# Editing a minibinder against the protein-export protein SecB

The target is SecB from Alphaproteobacteria.

Target sequence: MANEFPNGNGTGAADAAPSMSALIQYTKDFSFENPKAPRALGQQSQQGPQMSLQVNVSTVVLGDTDYETVLRLEGKAELDNDTLFAFDLSYAGVFRLVNVPQEHIHPVLVIDCARLLFPFARQIIADAVQGGGFPPFYVPTIDFAQLYQQRVQELQGEGAPNA

Starting binder sequence: MRFTLSIEDDDGNRARVRIDGNRLVLEYIDDDGNTERFTFELDDPLAGEDDPEFWIEVMETLAAWFSPKQARLLRRLVREFRREASQ

The predicted pose of the binder on its target:
Amino acid sequence: MANEFPNGNGTGAADAAPSMSALIQYTKDFSFENPKAPRALGQQSQQGPQMSLQVNVSTVVLGDTDYETVLRLEGKAELDNDTLFAFDLSYAGVFRLVNVPQEHIHPVLVIDCARLLFPFARQIIADAVQGGGFPPFYVPTIDFAQLYQQRVQELQGEGAPNA
Amino acid sequence: MRFTLSIEDDDGNRARVRIDGNRLVLEYIDDDGNTERFTFELDDPLAGEDDPEFWIEVMETLAAWFSPKQARLLRRLVREFRREASQ
Repeated sequence: MANEFPNGNGTGAADAAPSMSALIQYTKDFSFENPKAPRALGQQSQQGPQMSLQVNVSTVVLGDTDYETVLRLEGKAELDNDTLFAFDLSYAGVFRLVNVPQEHIHPVLVIDCARLLFPFARQIIADAVQGGGFPPFYVPTIDFAQLYQQRVQELQGEGAPNA
Repeated sequence: MRFTLSIEDDDGNRARVRIDGNRLVLEYIDDDGNTERFTFELDDPLAGEDDPEFWIEVMETLAAWFSPKQARLLRRLVREFRREASQ
């Protein structure tokens, strides 16, 4: 997110500060599966479920100042190689970026805008898992700036494992 | 991060966490040696996994799958983890 900049070198009062506005938010796609109900209720195991999670952030240019950020959260809980539940949520918003330098648009969308979407997506998932008869599953807090840096490093390597 | 911590209550029940890069294993071991084990694994690295608070959130989520008695010891494990990881 751009901060208000002090005027040090000839930028006048007429220069507008960079800004980002969230215009609308929506569930773009959501699936929840509970394939072993009710049979899983009678099973006993010495091991509890194995849980896994995957996060992806993508963007779409909608116009000169308007962009869509899509936060995709996929996860599942497995027990004895059976799926107890699985979810796949694509939660999105449209954002207007004004006076943001071109090189900063993509980081703002995948960091700042994704961060804004995350608490809503997290609650949608928790509610669905609880509705399936399980303890609610709260996706742990994601550092979207670090996620972005990891993705950038994966694209830049030459001869390195992350190239 | 890589981290292991184990605690024991007065009745001989133990709670243990092991974190090995992208995987967390949480265990409750009663005084007879019966073990309940839950795991959380990332398919790809998630940003934040080097932050102890990320793993605390995972442990708190997994604790809801244990009985109330077991969860009490696991919450003590979380408090000890927070102290140890802040050093």

All structures and binding effects described here are model predictions, not experimental findings.

## Leu54 and Lys57

A binder with leucine in place of Phe54 and lysine in place of Glu57 is strongly disfavored by the calculation. In the starting design, both original residues rest against target Pro140, and Glu57 also forms a salt bridge with target Arg122 and hydrogen-bonds to target Thr141. The variant cannot be placed reliably, so repulsion between lysine and arginine is only a plausible cause.

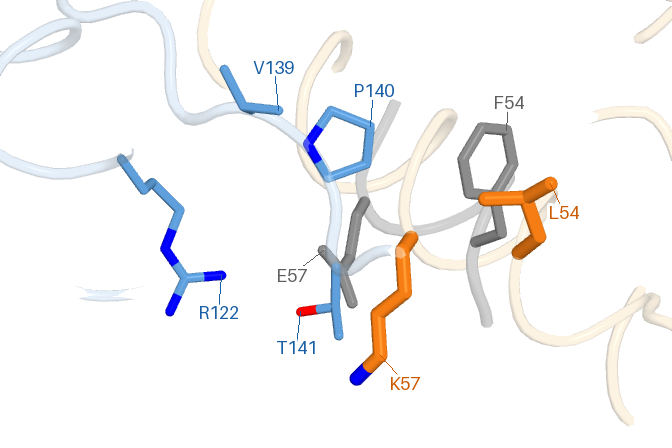
Lysine in place of Glu57 and leucine in place of Phe54 near target Arg122 and Pro140, with old side chains gray, new ones orange and target residues blue. These views use one predicted model apiece and draw its polar contacts as dashes; the description keeps to bonds found in a majority of the models.

## Asp57

Aspartate in place of Glu57 is expected to hurt. It keeps the charge and the hydrogen bonds to target Thr141 but loses the salt bridge, probably because it is too short to reach target Arg122. Binder Glu41 also loses its backbone bond to target Leu53.

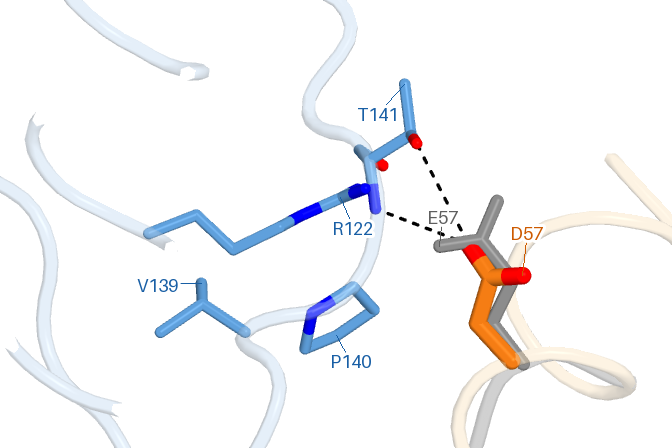
Aspartate in place of Glu57, near target Arg122 and Thr141.

## His39 and Trp57

With histidine in place of Thr39 and tryptophan in place of Glu57, the variant is expected to be a much weaker binder. Thr39 originally pairs with the backbone of target Pro49 and Met51. Tryptophan cannot supply Glu57's salt bridge, but without a dependable model of the complex, the cause stays uncertain.

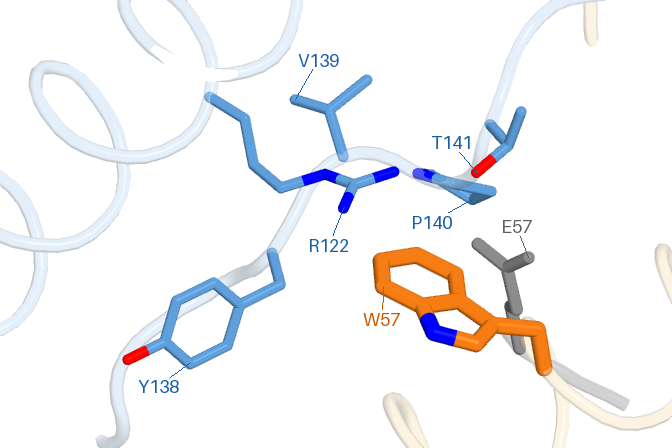
Tryptophan in place of Glu57, near target Arg122 and Pro140.

## Thr44, Val54, Asn57 and Trp61

This variant has threonine in place of Asp44, valine in place of Phe54, asparagine in place of Glu57 and tryptophan in place of Thr61. The calculation disfavors it. The binder shifts, with Thr44 meeting target Val55 and Ile142, and Trp61 spreading over target Met51, Phe85, Pro135 and Phe137. Binder positions 54 and 57 lose their hold, which may outweigh those gains.

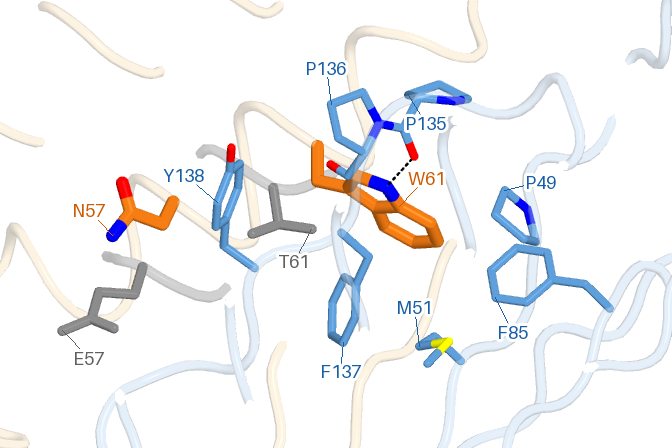
Tryptophan in place of Thr61 and asparagine in place of Glu57, with target Met51, Pro135 and Phe137.

## Ser38 and Ile42

Serine in place of Phe38, together with isoleucine in place of Leu42, is expected to help. Serine trades the ring's packing against target Pro49 for a hydrogen bond to its backbone, while isoleucine settles against target Leu53, which leucine only grazed. Either could be responsible, and both carry forward in the best design so far.

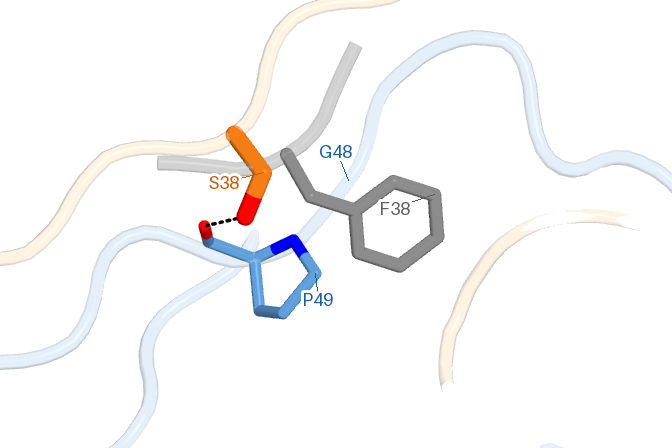
Serine in place of Phe38, beside target Gly48 and Pro49.

## Tyr40, Met46, Pro50 and Ile54

Next come tyrosine in place of Phe40, methionine in place of Leu46, proline in place of Asp50 and isoleucine in place of Phe54. Together they are expected to hurt badly. Phe40 lies against target Met51 and Leu53, and the more polar tyrosine leaves both as the binder moves. Binder positions 46 and 54 also loosen, suggesting a broad loss of hydrophobic packing.

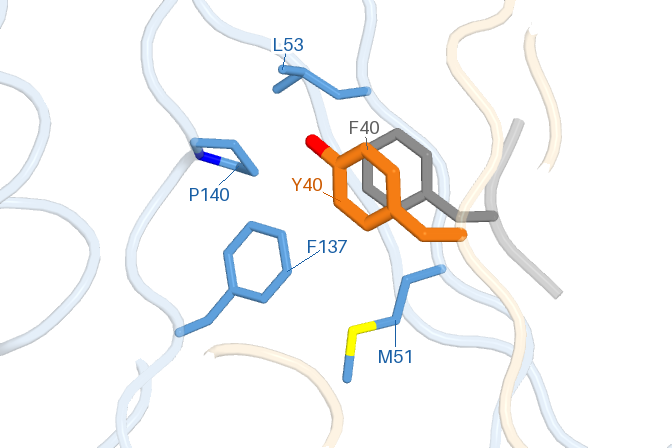
Tyrosine in place of Phe40, with target Met51, Leu53 and Phe137.

## Arg47 and Tyr54

Arginine in place of Ala47, with tyrosine in place of Phe54, is strongly disfavored by the calculation. Arginine gains only a glancing contact with target Gln146, and tyrosine stays on target Pro140. Binder Glu49 now approaches target Asp143, so repulsion between like charges may contribute.

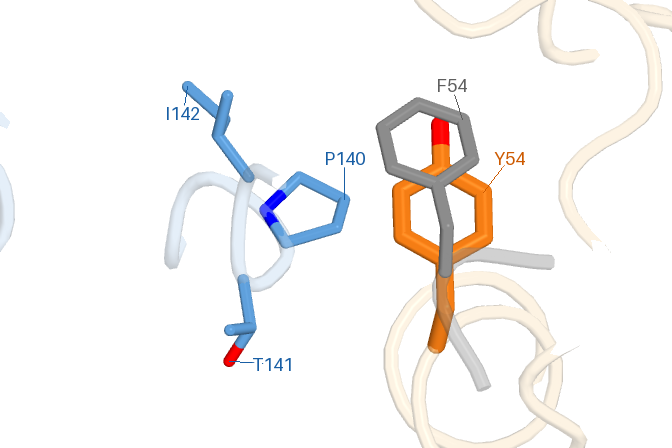
Tyrosine in place of Phe54, near target Pro140 and Ile142.

## Phe41, Val54, Asp57 and Phe64

The edits are phenylalanine in place of Glu41, valine in place of Phe54, aspartate in place of Glu57 and phenylalanine in place of Ala64. A far weaker binder is expected. No trustworthy arrangement emerges, though Asp57 is already disfavored alone, and valine removes the ring that covers target Pro140 and Ile142.

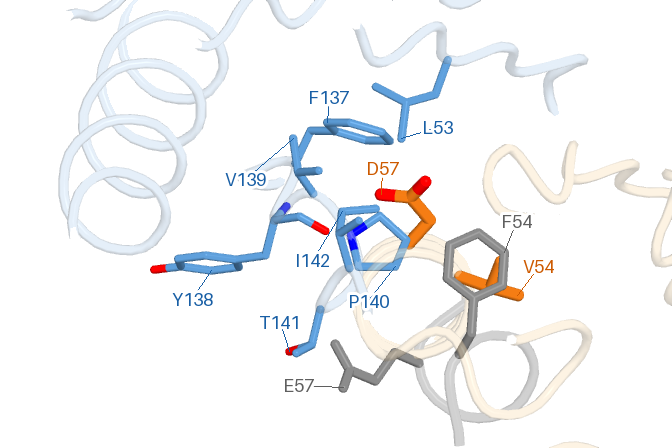
Aspartate in place of Glu57 and valine in place of Phe54, overlaid on the earlier pose near target Pro140 and Thr141.

## Asn61

Asparagine in place of Thr61 is favored by the calculation. It keeps threonine's contact with target Phe137, then reaches target Tyr138 and hydrogen-bonds to its backbone. The longer amide side chain likely satisfies an exposed backbone group. This edit joins the best design so far.

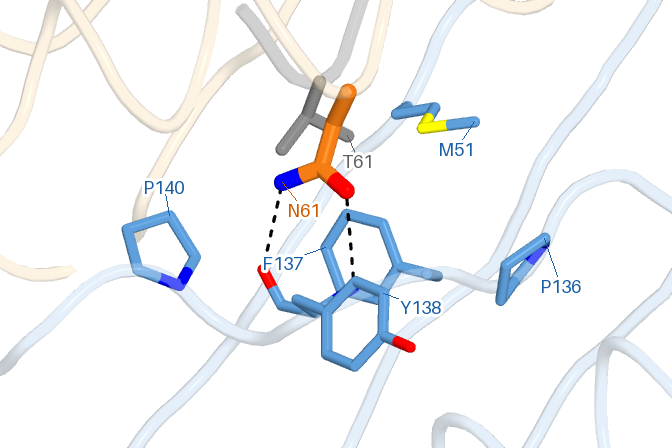
Asparagine in place of Thr61, beside target Phe137 and Tyr138.

## Leu44, Leu47, Tyr62 and Gly64

This variant combines leucine in place of Asp44, leucine in place of Ala47, tyrosine in place of Leu62 and glycine in place of Ala64. It is expected to be a much weaker binder. Both leucines gain packing around target Val55, but glycine nearly loses target Pro135. Binder Ser38, Ile42 and Asn61 also give up interactions, which may cost more than the loop gains.

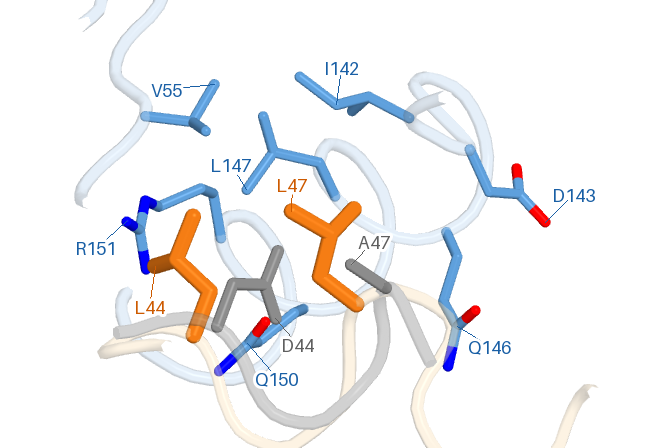
Leucines in place of Asp44 and Ala47, near target Val55, Ile142 and Leu147.

## Leu42 and Phe46

Leucine in place of Ile42 and phenylalanine in place of Leu46 leave the prediction essentially unchanged and are not kept. Leu42 still meets target Leu53. Phe46 stays on the target helix at Gln150, exchanging its neighbor Gln146 for Leu147.

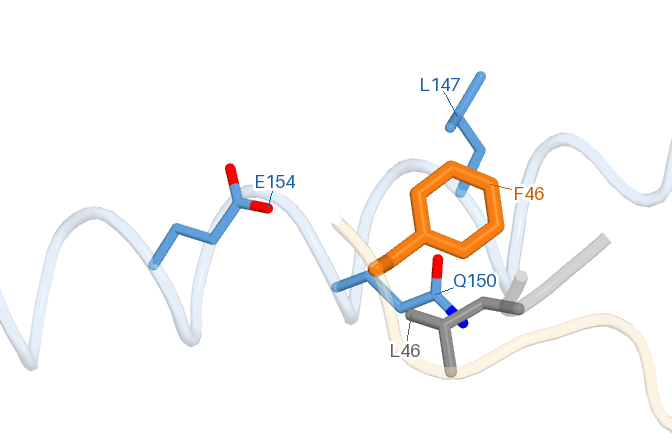
Phenylalanine in place of Leu46 near target Leu147 and Gln150, with the old binder overlaid on the new pose.

## Thr41 and Glu46

Threonine in place of Glu41 and glutamate in place of Leu46 are together expected neither to help nor to hurt, and are set aside. Binder position 41 pairs with target Met51 and Leu53 through its backbone, which threonine preserves. Glu46, like leucine, lies against target Gln146 and Gln150.

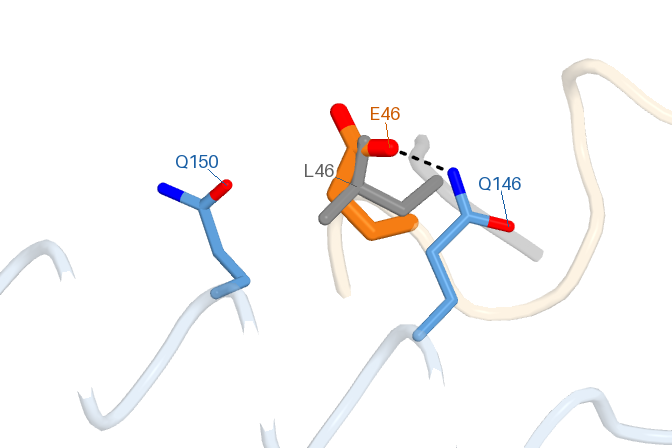
Glutamate in place of Leu46, beside target Gln146 and Gln150.

## Met38 and Gly44

With methionine in place of Ser38 and glycine in place of Asp44, the calculation shows no real preference, so neither stays. Methionine's packing against target Pro49 may offset the hydrogen bonds lost there. Binder Asp44 has little contact to lose.

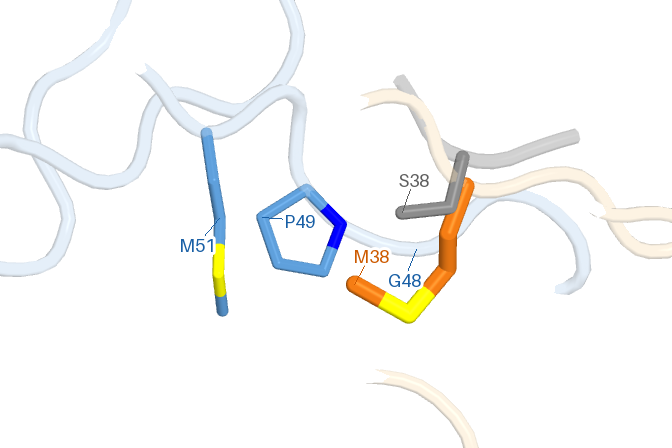
Methionine in place of Ser38, beside target Gly48 and Pro49.

## Tyr54

On its own, tyrosine in place of Phe54 is expected to hurt. Either ring sits on target Pro140, so the contacts do not explain the difference. The added hydroxyl may be poorly accommodated.

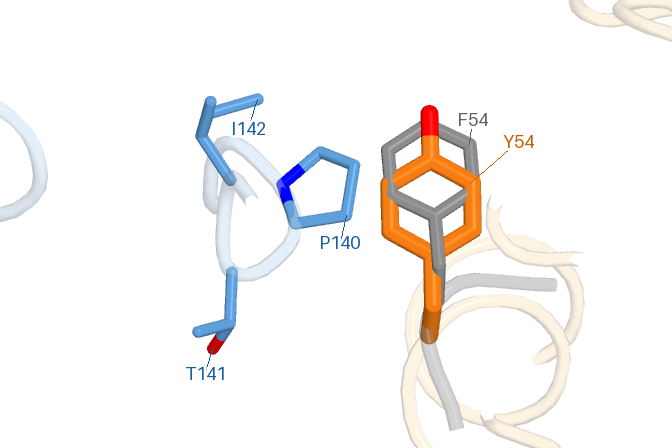
Tyrosine in place of Phe54, near target Pro140 and Thr141.

## Asn36, Glu43, Asn44 and Leu47

Here the binder takes asparagine in place of Glu36, glutamate in place of Asp43, asparagine in place of Asp44 and leucine in place of Ala47. It is expected to be a stronger binder and becomes the best design so far.

Asn36 and Asn44 gain hydrogen bonds to the target backbone at Gly48 and Val55, respectively, and Glu43 adds packing against target Leu53. Where alanine only skimmed target Gln146, Leu47 also reaches the hydrophobic target residues Val55, Ile142 and Leu147. No single edit can take the credit, and Leu47 also appears in an earlier, strongly disfavored variant.

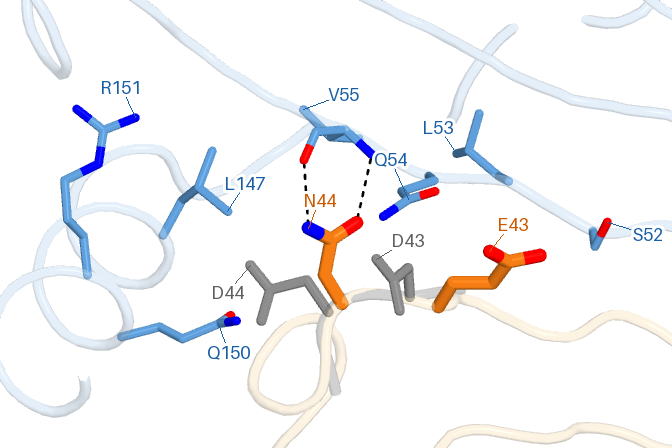
Glutamate in place of Asp43 and asparagine in place of Asp44, near target Leu53, Val55 and Leu147.

## Glu20 and Glu34

Glutamate in place of both Asp20 and Asn34 makes no appreciable predicted difference and is not adopted. Neither position holds a lasting contact with the target, before or after.

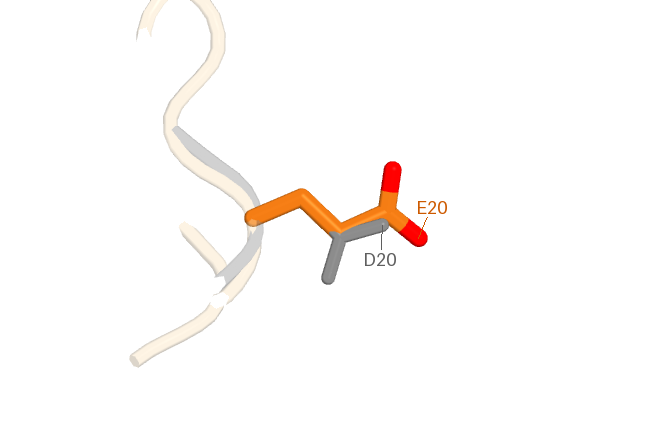
Glutamate in place of Asp20, with no target residue nearby.

## Tyr46

Tyrosine in place of Leu46 is about neutral in the calculation, so leucine stays. The ring keeps target Gln150 but releases target Gln146, again suggesting a tolerant loop position.

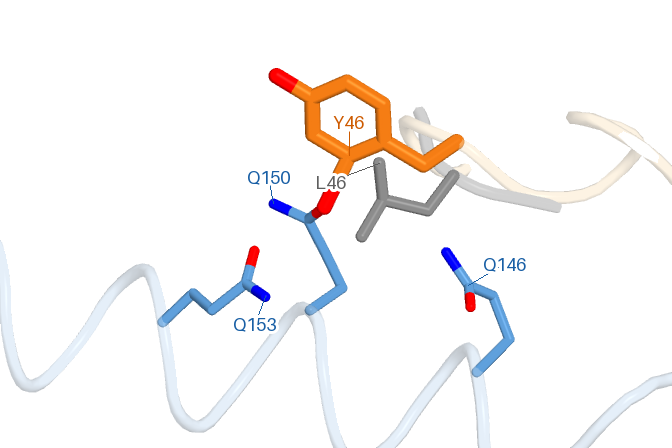
Tyrosine in place of Leu46, near target Gln146 and Gln150.

## Lys37 and Met64

With lysine in place of Arg37 and methionine in place of Ala64, expected binding is much the same, and neither is kept. Lys37 retains backbone pairing with target Gly48 but loses the bond to target Gln47. Methionine extends from target Pro135 to Pro136 and Tyr138, without net benefit for the pair.

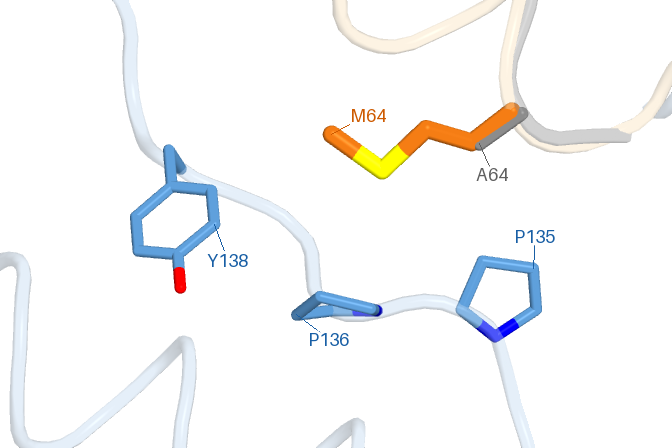
Methionine in place of Ala64, beside target Pro135, Pro136 and Tyr138.

## The final design

The overall best carries Asn36, Ser38, Ile42, Glu43, Asn44, Leu47 and Asn61, and is expected to be a much stronger binder than the starting design.

Final sequence: MRFTLSIEDDDGNRARVRIDGNRLVLEYIDDDGNTNRSTFEIENPLLGEDDPEFWIEVMENLAAWFSPKQARLLRRLVREFRREASQ

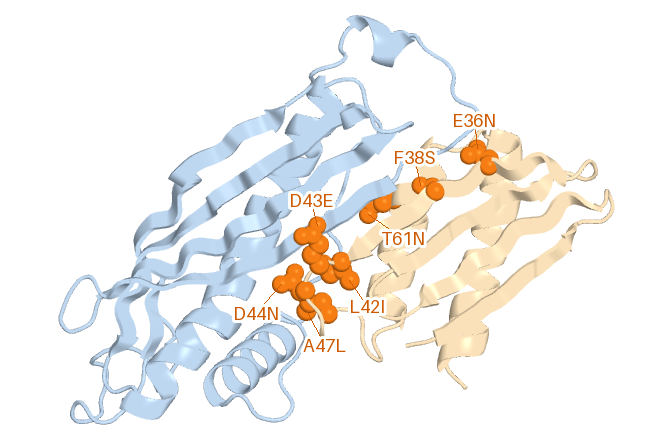
The final complex, with the target pale blue, the binder pale orange and side chains that differ from the start as orange spheres.

## What SecB wants from a binder

The predictions favor a strand, around binder positions 37 to 43, that pairs with the target backbone from Gly48 to Leu53. Hydrophobic side chains accompany it: binder Phe40 and Ile42 cover target Leu53, while binder Trp65 lies against target Met51, Phe85 and Phe134, though it is never varied.

On the binder helix, they favor phenylalanine at 54 against target Pro140, glutamate at 57 reaching target Arg122, and asparagine at 61 bonding to the backbone of target Tyr138. Favored combinations also place small hydrogen-bonding side chains at binder positions 36, 38 and 44, and leucine at 47. Binder position 46 accepts varied chemistry.

The predictions argue against shortening Glu57 or adding a hydroxyl to Phe54, and every variant that replaces either binder residue is disfavored. They also discourage adding hydrophobic bulk at the expense of established contacts.